# Designing a minibinder against a Streptomyces oxidoreductase

Our target is an oxidoreductase from an unclassified Streptomyces, or possibly one domain of it.

Target sequence: MSTARPAMSPEKRGTTMLELPTPRLLSDDQRDGRACPWCADPVTEDTGIDLGVRPGPLGTPIHPWACQPCVHRVAVERYGRHPRYCQRCERAPDRCEARRTLGRLVEETR

Starting binder, a 78-residue minibinder: NNPNLTPAQREAQRRFEEYLRMLVRFYGEQIAEHIEELEEEGLSEEDRAAVLAEIAELIAHMAENLAEAIEAYAEALQ

Modelled complex:
Amino acid sequence: MSTARPAMSPEKRGTTMLELPTPRLLSDDQRDGRACPWCADPVTEDTGIDLGVRPGPLGTPIHPWACQPCVHRVAVERYGRHPRYCQRCERAPDRCEARRTLGRLVEETR
Amino acid sequence: NNPNLTPAQREAQRRFEEYLRMLVRFYGEQIAEHIEELEEEGLSEEDRAAVLAEIAELIAHMAENLAEAIEAYAEALQ
Repeated sequence: MSTARPAMSPEKRGTTMLELPTPRLLSDDQRDGRACPWCADPVTEDTGIDLGVRPGPLGTPIHPWACQPCVHRVAVERYGRHPRYCQRCERAPDRCEARRTLGRLVEETR
Repeated sequence: NNPNLTPAQREAQRRFEEYLRMLVRFYGEQIAEHIEELEEEGLSEEDRAAVLAEIAELIAHMAENLAEAIEAYAEALQ
């Protein structure tokens, strides 16, 4: 791996699975990772959680970052909702990557 | 019309193409994951409809972002 030493990509960490408010309604600070997209509290590289680069409005990428409490809340909600629609979780829960990733995210943000 | 692109127009084209690749990667991975869910046995009709609704929402968001990107690119070429 030739990049700087990241802890884990947002895709593997699962934060890209967390749905944002409508991107057009986000402020510039929220789009650029200086404020949480859910609560608008300021975030920094030390306090925030990387939600991954995503498509944004008007052909412009956004790079949101969120506070830990909001990531936990949203991840818990997504984790509880996921098994309702995922047959892998009923058949082979150990092999459902989405469930494992969300569960790990919930524990990491506790 | 066959315009020679200025340096600024060529940069806008590069940005547009890079955005398209990101758009396809970001939404395509999520759609593929949901398609795998549809292929599994034992889904109820309600669960199948919910997965299809999630796919439809992803496609709608992707289409909206694409349309906005096309308009921004067309404006940059003026």

All the structures and binding effects here come from computation, and experiments might tell a different story.

## The two helices and their partners

We begin with three changes to the binder, L23→F, D47→Q and V51→Y. Their predicted effect is to reduce target engagement relative to the starting design. In the first helix, F23 rests against the target's P55, as leucine did. In the second, D47 and V51 both lay against the target's Y85. Now Q47 hydrogen-bonds to the target's E90, while Y51 lies against Y85 and C86 and hydrogen-bonds to the backbone from Y85 to Q87. The binder's A72 also settles against the target's L58. That sounds like a richer interface, so the contacts don't explain the loss. We keep the starting design.

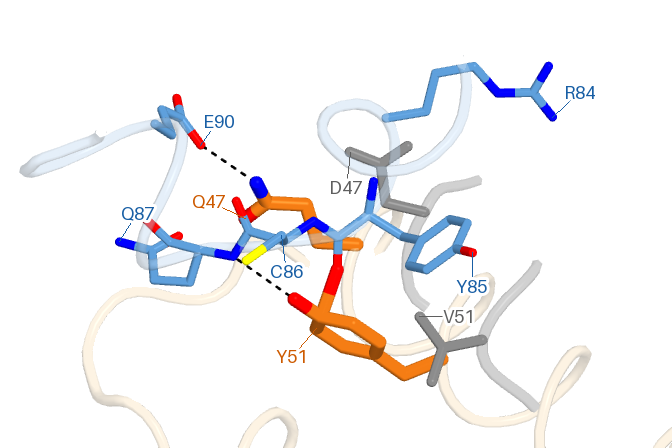
V51→Y and D47→Q near the target's Y85, C86, Q87 and E90, with old side chains gray, new ones orange and target residues blue. Dashes in these pictures mark polar contacts in a single prediction; some don't hold up in repeat predictions, and the text doesn't count them.

Next come M22→W and E40→Y, and predicted engagement wanes sharply. The binder's M22, in the first helix, was nestled among the target's V53, R54, P55 and P61, and E40, in the loop between the helices, leaned on the target's Q87. The variant cannot be placed reliably, so we have no new contacts to read. Tryptophan may be too bulky for the methionine's niche, but the tyrosine could also be responsible. We keep neither.

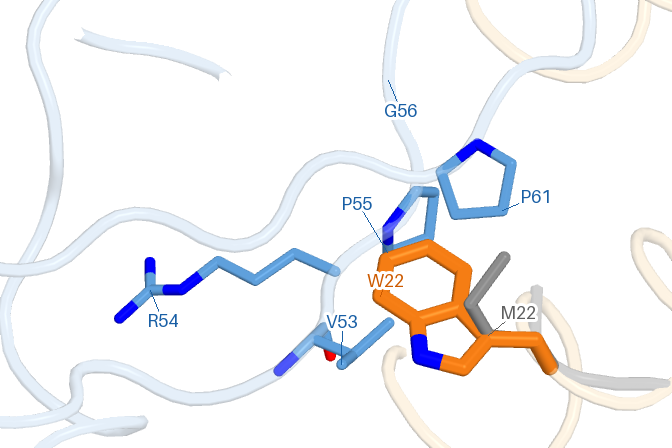
M22→W beside the target's V53, R54, P55 and P61, with the variant laid onto the earlier pose.

Now take E36→R, E41→K and V51→I. According to the prediction, this variant binds about as well as the best design so far. The binder's E36 gives up a salt bridge with the target's R88, and E41 gives up glancing contacts with Q87 and R91. Neither replacement finds a lasting partner, while I51 lies against the target's Y85 as valine did. That salt bridge may be worth little, which is common for charges exposed to water. The starting design stays.

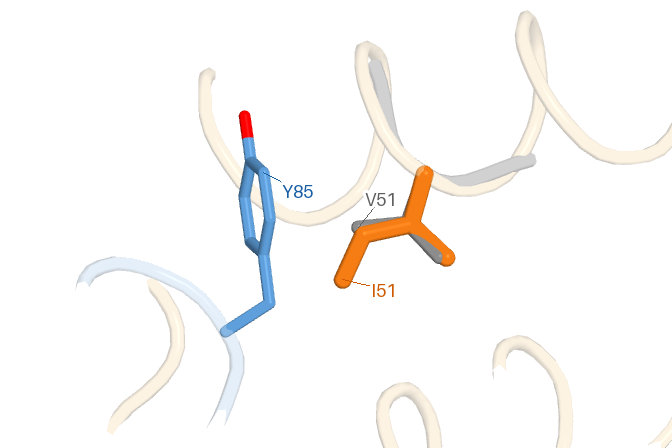
V51→I beside the target's Y85, with the old binder laid onto the new pose.

With E33→I and N65→A, the binder's predicted hold on the target is essentially unchanged. In the first helix, E33 had its own salt bridge with the target's R88, whereas isoleucine just grazes R13 and A98. In the second, N65 brushed the target's P55 and G56, and alanine brushes only P55. The binder also repositions, losing its E36, E40 and D47 contacts with the target's R88, Q87 and Y85. Since so much can go at no apparent net cost, I suspect the main grip lies elsewhere. We leave these changes behind.

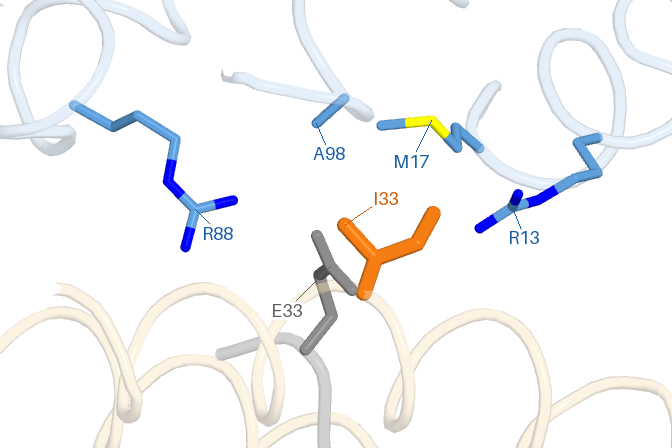
E33→I with the target's R13, M17, R88 and A98.

## The target's strands and the connecting loop of the binder

L23→I, on its own, is expected to lower affinity for the target. Both side chains touch the target's P55, so the contacts offer no explanation. Isoleucine branches closer to the backbone, which may suit the helix or the proline's surface less well. The phenylalanine we saw here was also part of a losing variant, though it had company. Leucine stays.

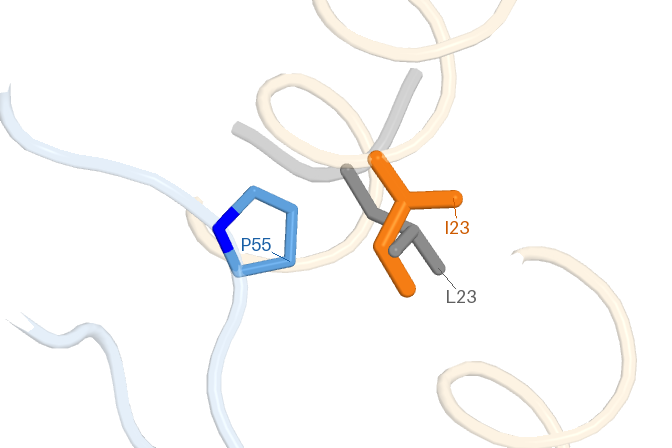
L23→I beside the target's P55.

The next round pairs E40→I with A72→L. All told, this variant is predicted to bind more weakly. The binder's I40 keeps the glutamate's contact with the target's Q87 and adds Y85. Near the end of the second helix, L72 only skims the target's L58, just as alanine did. The added hydrophobic bulk brings no net benefit, and the contacts don't tell us which change costs us. Both are dropped.

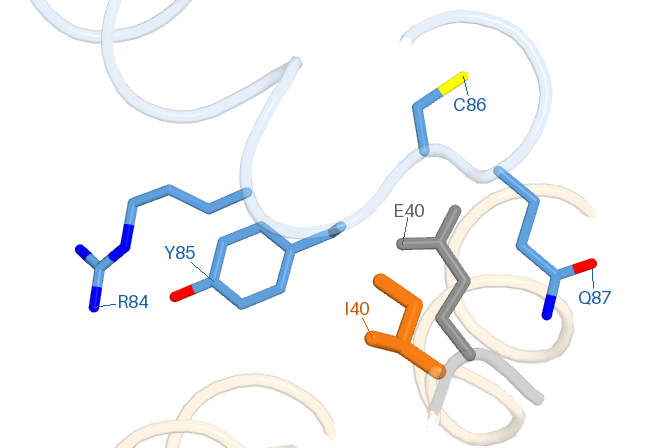
E40→I near the target's Y85 and Q87, with the old binder laid onto the new pose.

Then we have A69→Y, whose computed effect is a large drop in target engagement. This alanine in the binder's second helix sat just within reach of L58 and G59, in the turn between the target's strands. With tyrosine, no trustworthy arrangement of the complex emerges. My inference is that the turn comes too close to leave room for an aromatic ring. We keep the alanine.

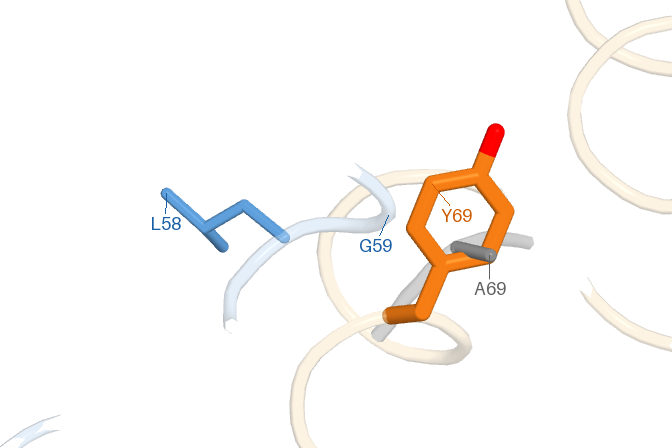
A69→Y beside the target's L58 and G59.

With M22→L, predicted engagement intensifies. Leucine meets the same four target residues as methionine: V53, R54, P55 and P61. Elsewhere, the binder's E36 loses its salt bridge with the target's R88, so new partners can't account for the gain. Leucine is compact, less flexible and comfortable in a helix, and it may fill this niche at a lower cost in ordering. That would also fit the poor showing of the tryptophan variant. This becomes the best design so far.

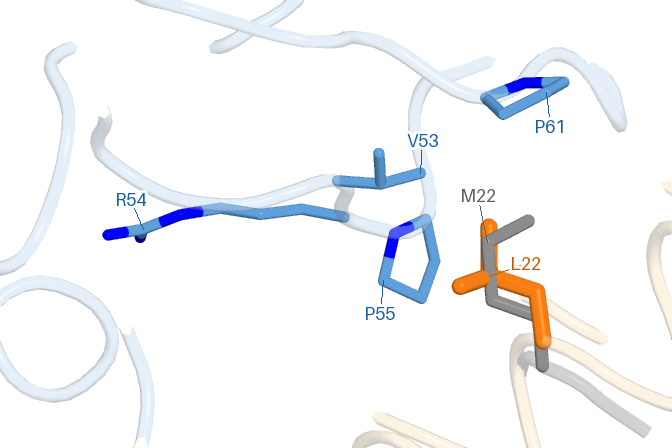
M22→L among the target's V53, R54, P55 and P61.

Building on that, we try G42→V in the binder's connecting loop. According to the prediction, it makes no real difference to binding. Glycine had no consistent partner, and valine manages only a light touch on the target's Q87, probably too peripheral to matter. Glycine stays.

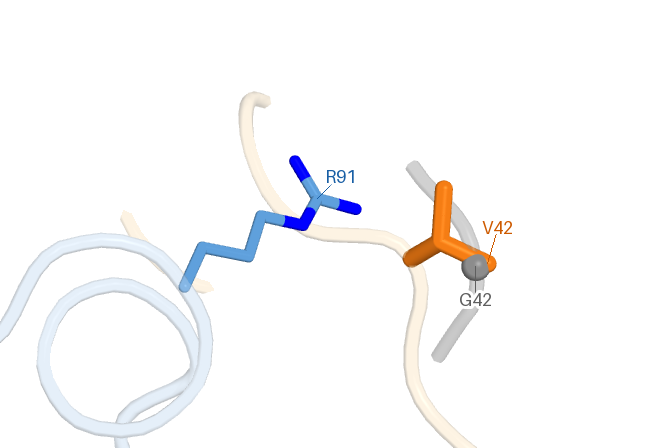
G42→V near the target's R91, with the old binder laid onto the new pose.

In the F26→N variant, the binder's modelled hold is weaker. The phenylalanine, in the first helix, covered both R54 and P55 on the target's strand, while asparagine reaches only P55. The binder's E33 picks up a salt bridge with the target's R78, but that isn't enough. A flat ring can lie along both an arginine and a proline, and a small polar amide probably can't replace that surface. We discard the change.

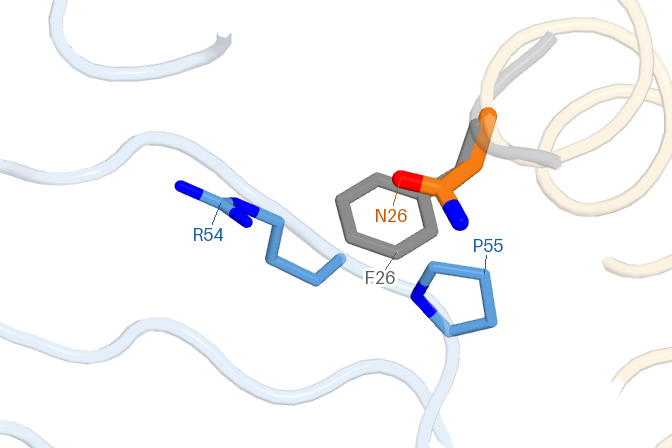
F26→N beside the target's R54 and P55, with the old binder laid onto the new pose.

F26→Y together with H34→R is expected to raise affinity. The binder's Y26 preserves the ring's contacts with the target's R54 and P55 and adds a hydrogen bond to R54. Farther along the helix, H34 had no regular partner, and R34 now sits near the target's R78, positive beside positive. The tyrosine is the easier explanation, but no variant separates the two. We carry both forward in the best design so far.

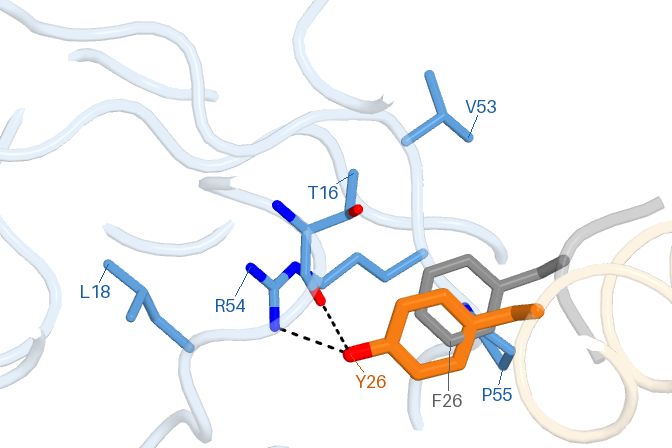
F26→Y with the target's T16, L18, V53, R54 and P55.

## The target's helices and charged surface

Now to E36→M in the binder's first helix. All told, the variant is predicted to bind less strongly. By this stage E36 only brushes the target's R95, and methionine finds no stable contact at all. The binder moves on the target, and its E40 comes away from the target's R88. Arginine at position 36 was tolerated in an earlier combination, so glutamate doesn't look indispensable, and the loss may reflect that movement. We keep E36.

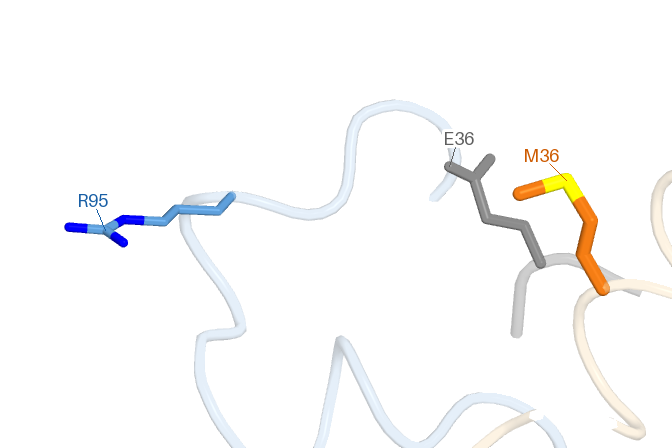
E36→M near the target's R95.

E54→K and E64→D both fall in the binder's second helix, and their predicted effect is reduced engagement. E54 was barely in contact with the target's R81, and lysine instead forms a salt bridge with the target's E19. Meanwhile E64 had a salt bridge with the target's R24, which aspartate loses, and the binder sits differently. Aspartate has the same charge but is one carbon shorter, so reach may be the problem, although the lysine could share the blame. Neither goes forward.

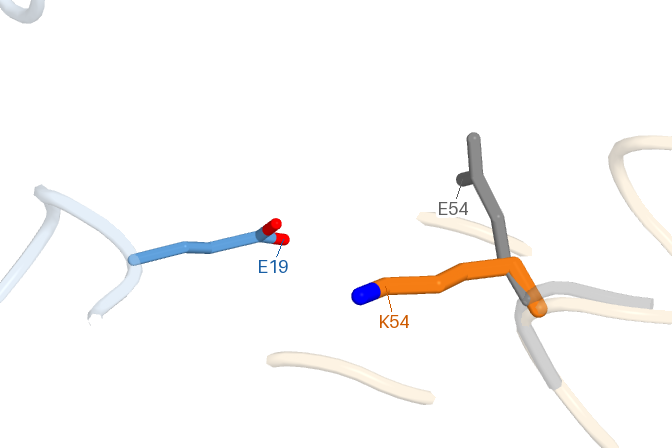
E54→K beside the target's E19, with the old binder laid onto the new pose.

Here we combine E33→F, V51→L and N65→Y, and modelled engagement grows stronger. The binder's E33 had been just skimming the target's M17 and A98. Phenylalanine settles against R78, A98 and L102 on the target's helices. At binder position 65, asparagine's faint contacts give way to a tyrosine lying against the target's G56 and P57. L51 lightly touches the target's R81, where valine no longer had a partner, and the binder's E40 loses its contact with the target's R88. So rings now cover two separate patches, though this round can't divide the credit. All three changes enter the best design so far.

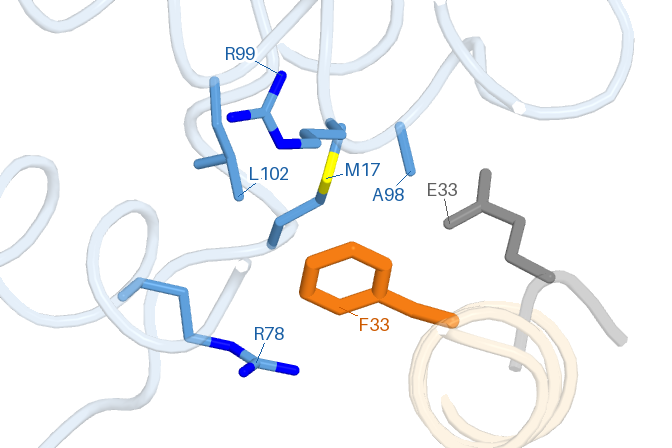
E33→F with the target's M17, R78, A98, R99 and L102.

What about F33→E alone, restoring the original residue? According to the prediction, this variant binds worse than the best design so far. The glutamate forms a salt bridge with the target's R78 but gives up A98 and L102, and the binder's Y65 gains a contact with the target's P23. This comparison does isolate position 33, and it favors phenylalanine. Covering nonpolar surface seems to be worth more here than pairing charges. The earlier isoleucine only grazed A98, so size and shape probably matter too. F33 stays.

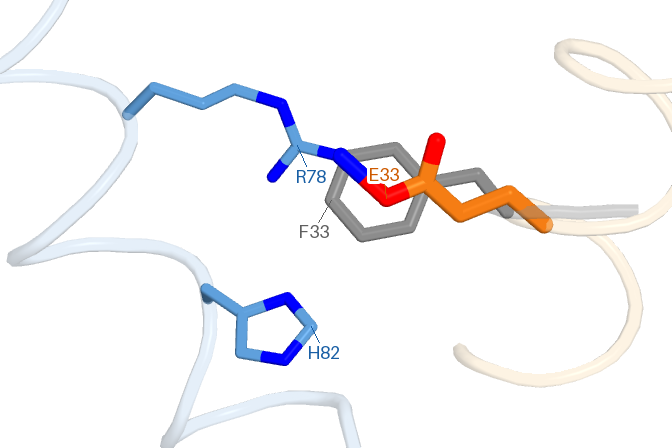
F33→E near the target's R78 and H82, with the old binder laid onto the new pose.

## The binder's N-terminus

In the N2→D variant, the predicted hold is about the same. Neither side chain makes a persistent contact with the target from this terminal loop. The binder's E37 does gain a hydrogen bond and close contact with the target's H82, but with no evident benefit. We keep the asparagine.

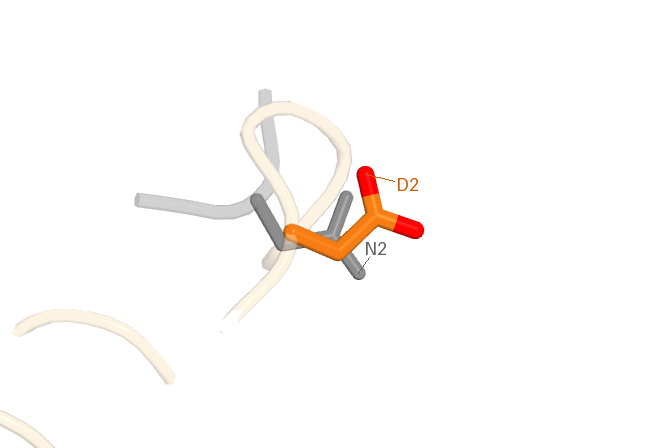
N2→D in the binder, with no target residue close enough to be drawn.

## The complex as a whole

The best design overall carries M22→L, F26→Y, E33→F, H34→R, V51→L and N65→Y. It is predicted to bind far better than the starting design, and its interface is modelled with confidence.

Final sequence: NNPNLTPAQREAQRRFEEYLRLLVRYYGEQIAFRIEELEEEGLSEEDRAALLAEIAELIAHMAEYLAEAIEAYAEALQ

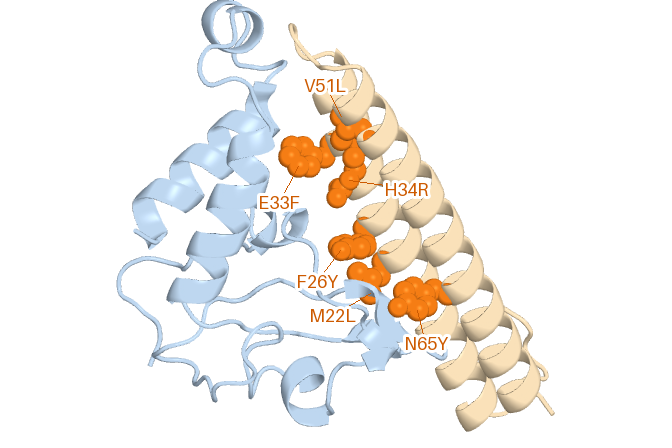
The whole final complex, with the target pale blue, the binder pale orange and side chains that differ from the start as orange spheres.

So what does this target want? The predictions favor close coverage of its strands and turn from V53 to P61, especially P55, which the binder's Y19, L22, L23, Y26 and Y27 all touch. They favor leucine at 22 and 23 and an aromatic ring at 26, where tyrosine also hydrogen-bonds to the target's R54. The binder's Y19 and E68 hydrogen-bond to the target's backbone at G56 and L58, though, like Y27, they were never varied. Y65 lies against the target's G56 and P57, with its own contribution untested.

On the target's helices, the predictions favor phenylalanine at binder position 33, against R78, A98 and L102. Around these contacts, glutamates meet the target's arginines: the binder's E37 pairs with R78 and R81, E40 with R88, E54 with R81, and E64 and E68 with R24. In the other direction, the binder's R25 and R34 pair with the target's E11 and E19.

The predictions argue against a large ring at binder position 69, isoleucine at 23, a small polar residue at 26, glutamate at 33 and methionine at 36. Tryptophan at 22 and aspartate at 64 are suspect too, though each came with another change. Above all, they favor side chains that fit the target's nonpolar patches, since an extra salt bridge or hydrogen bond often comes with no predicted gain.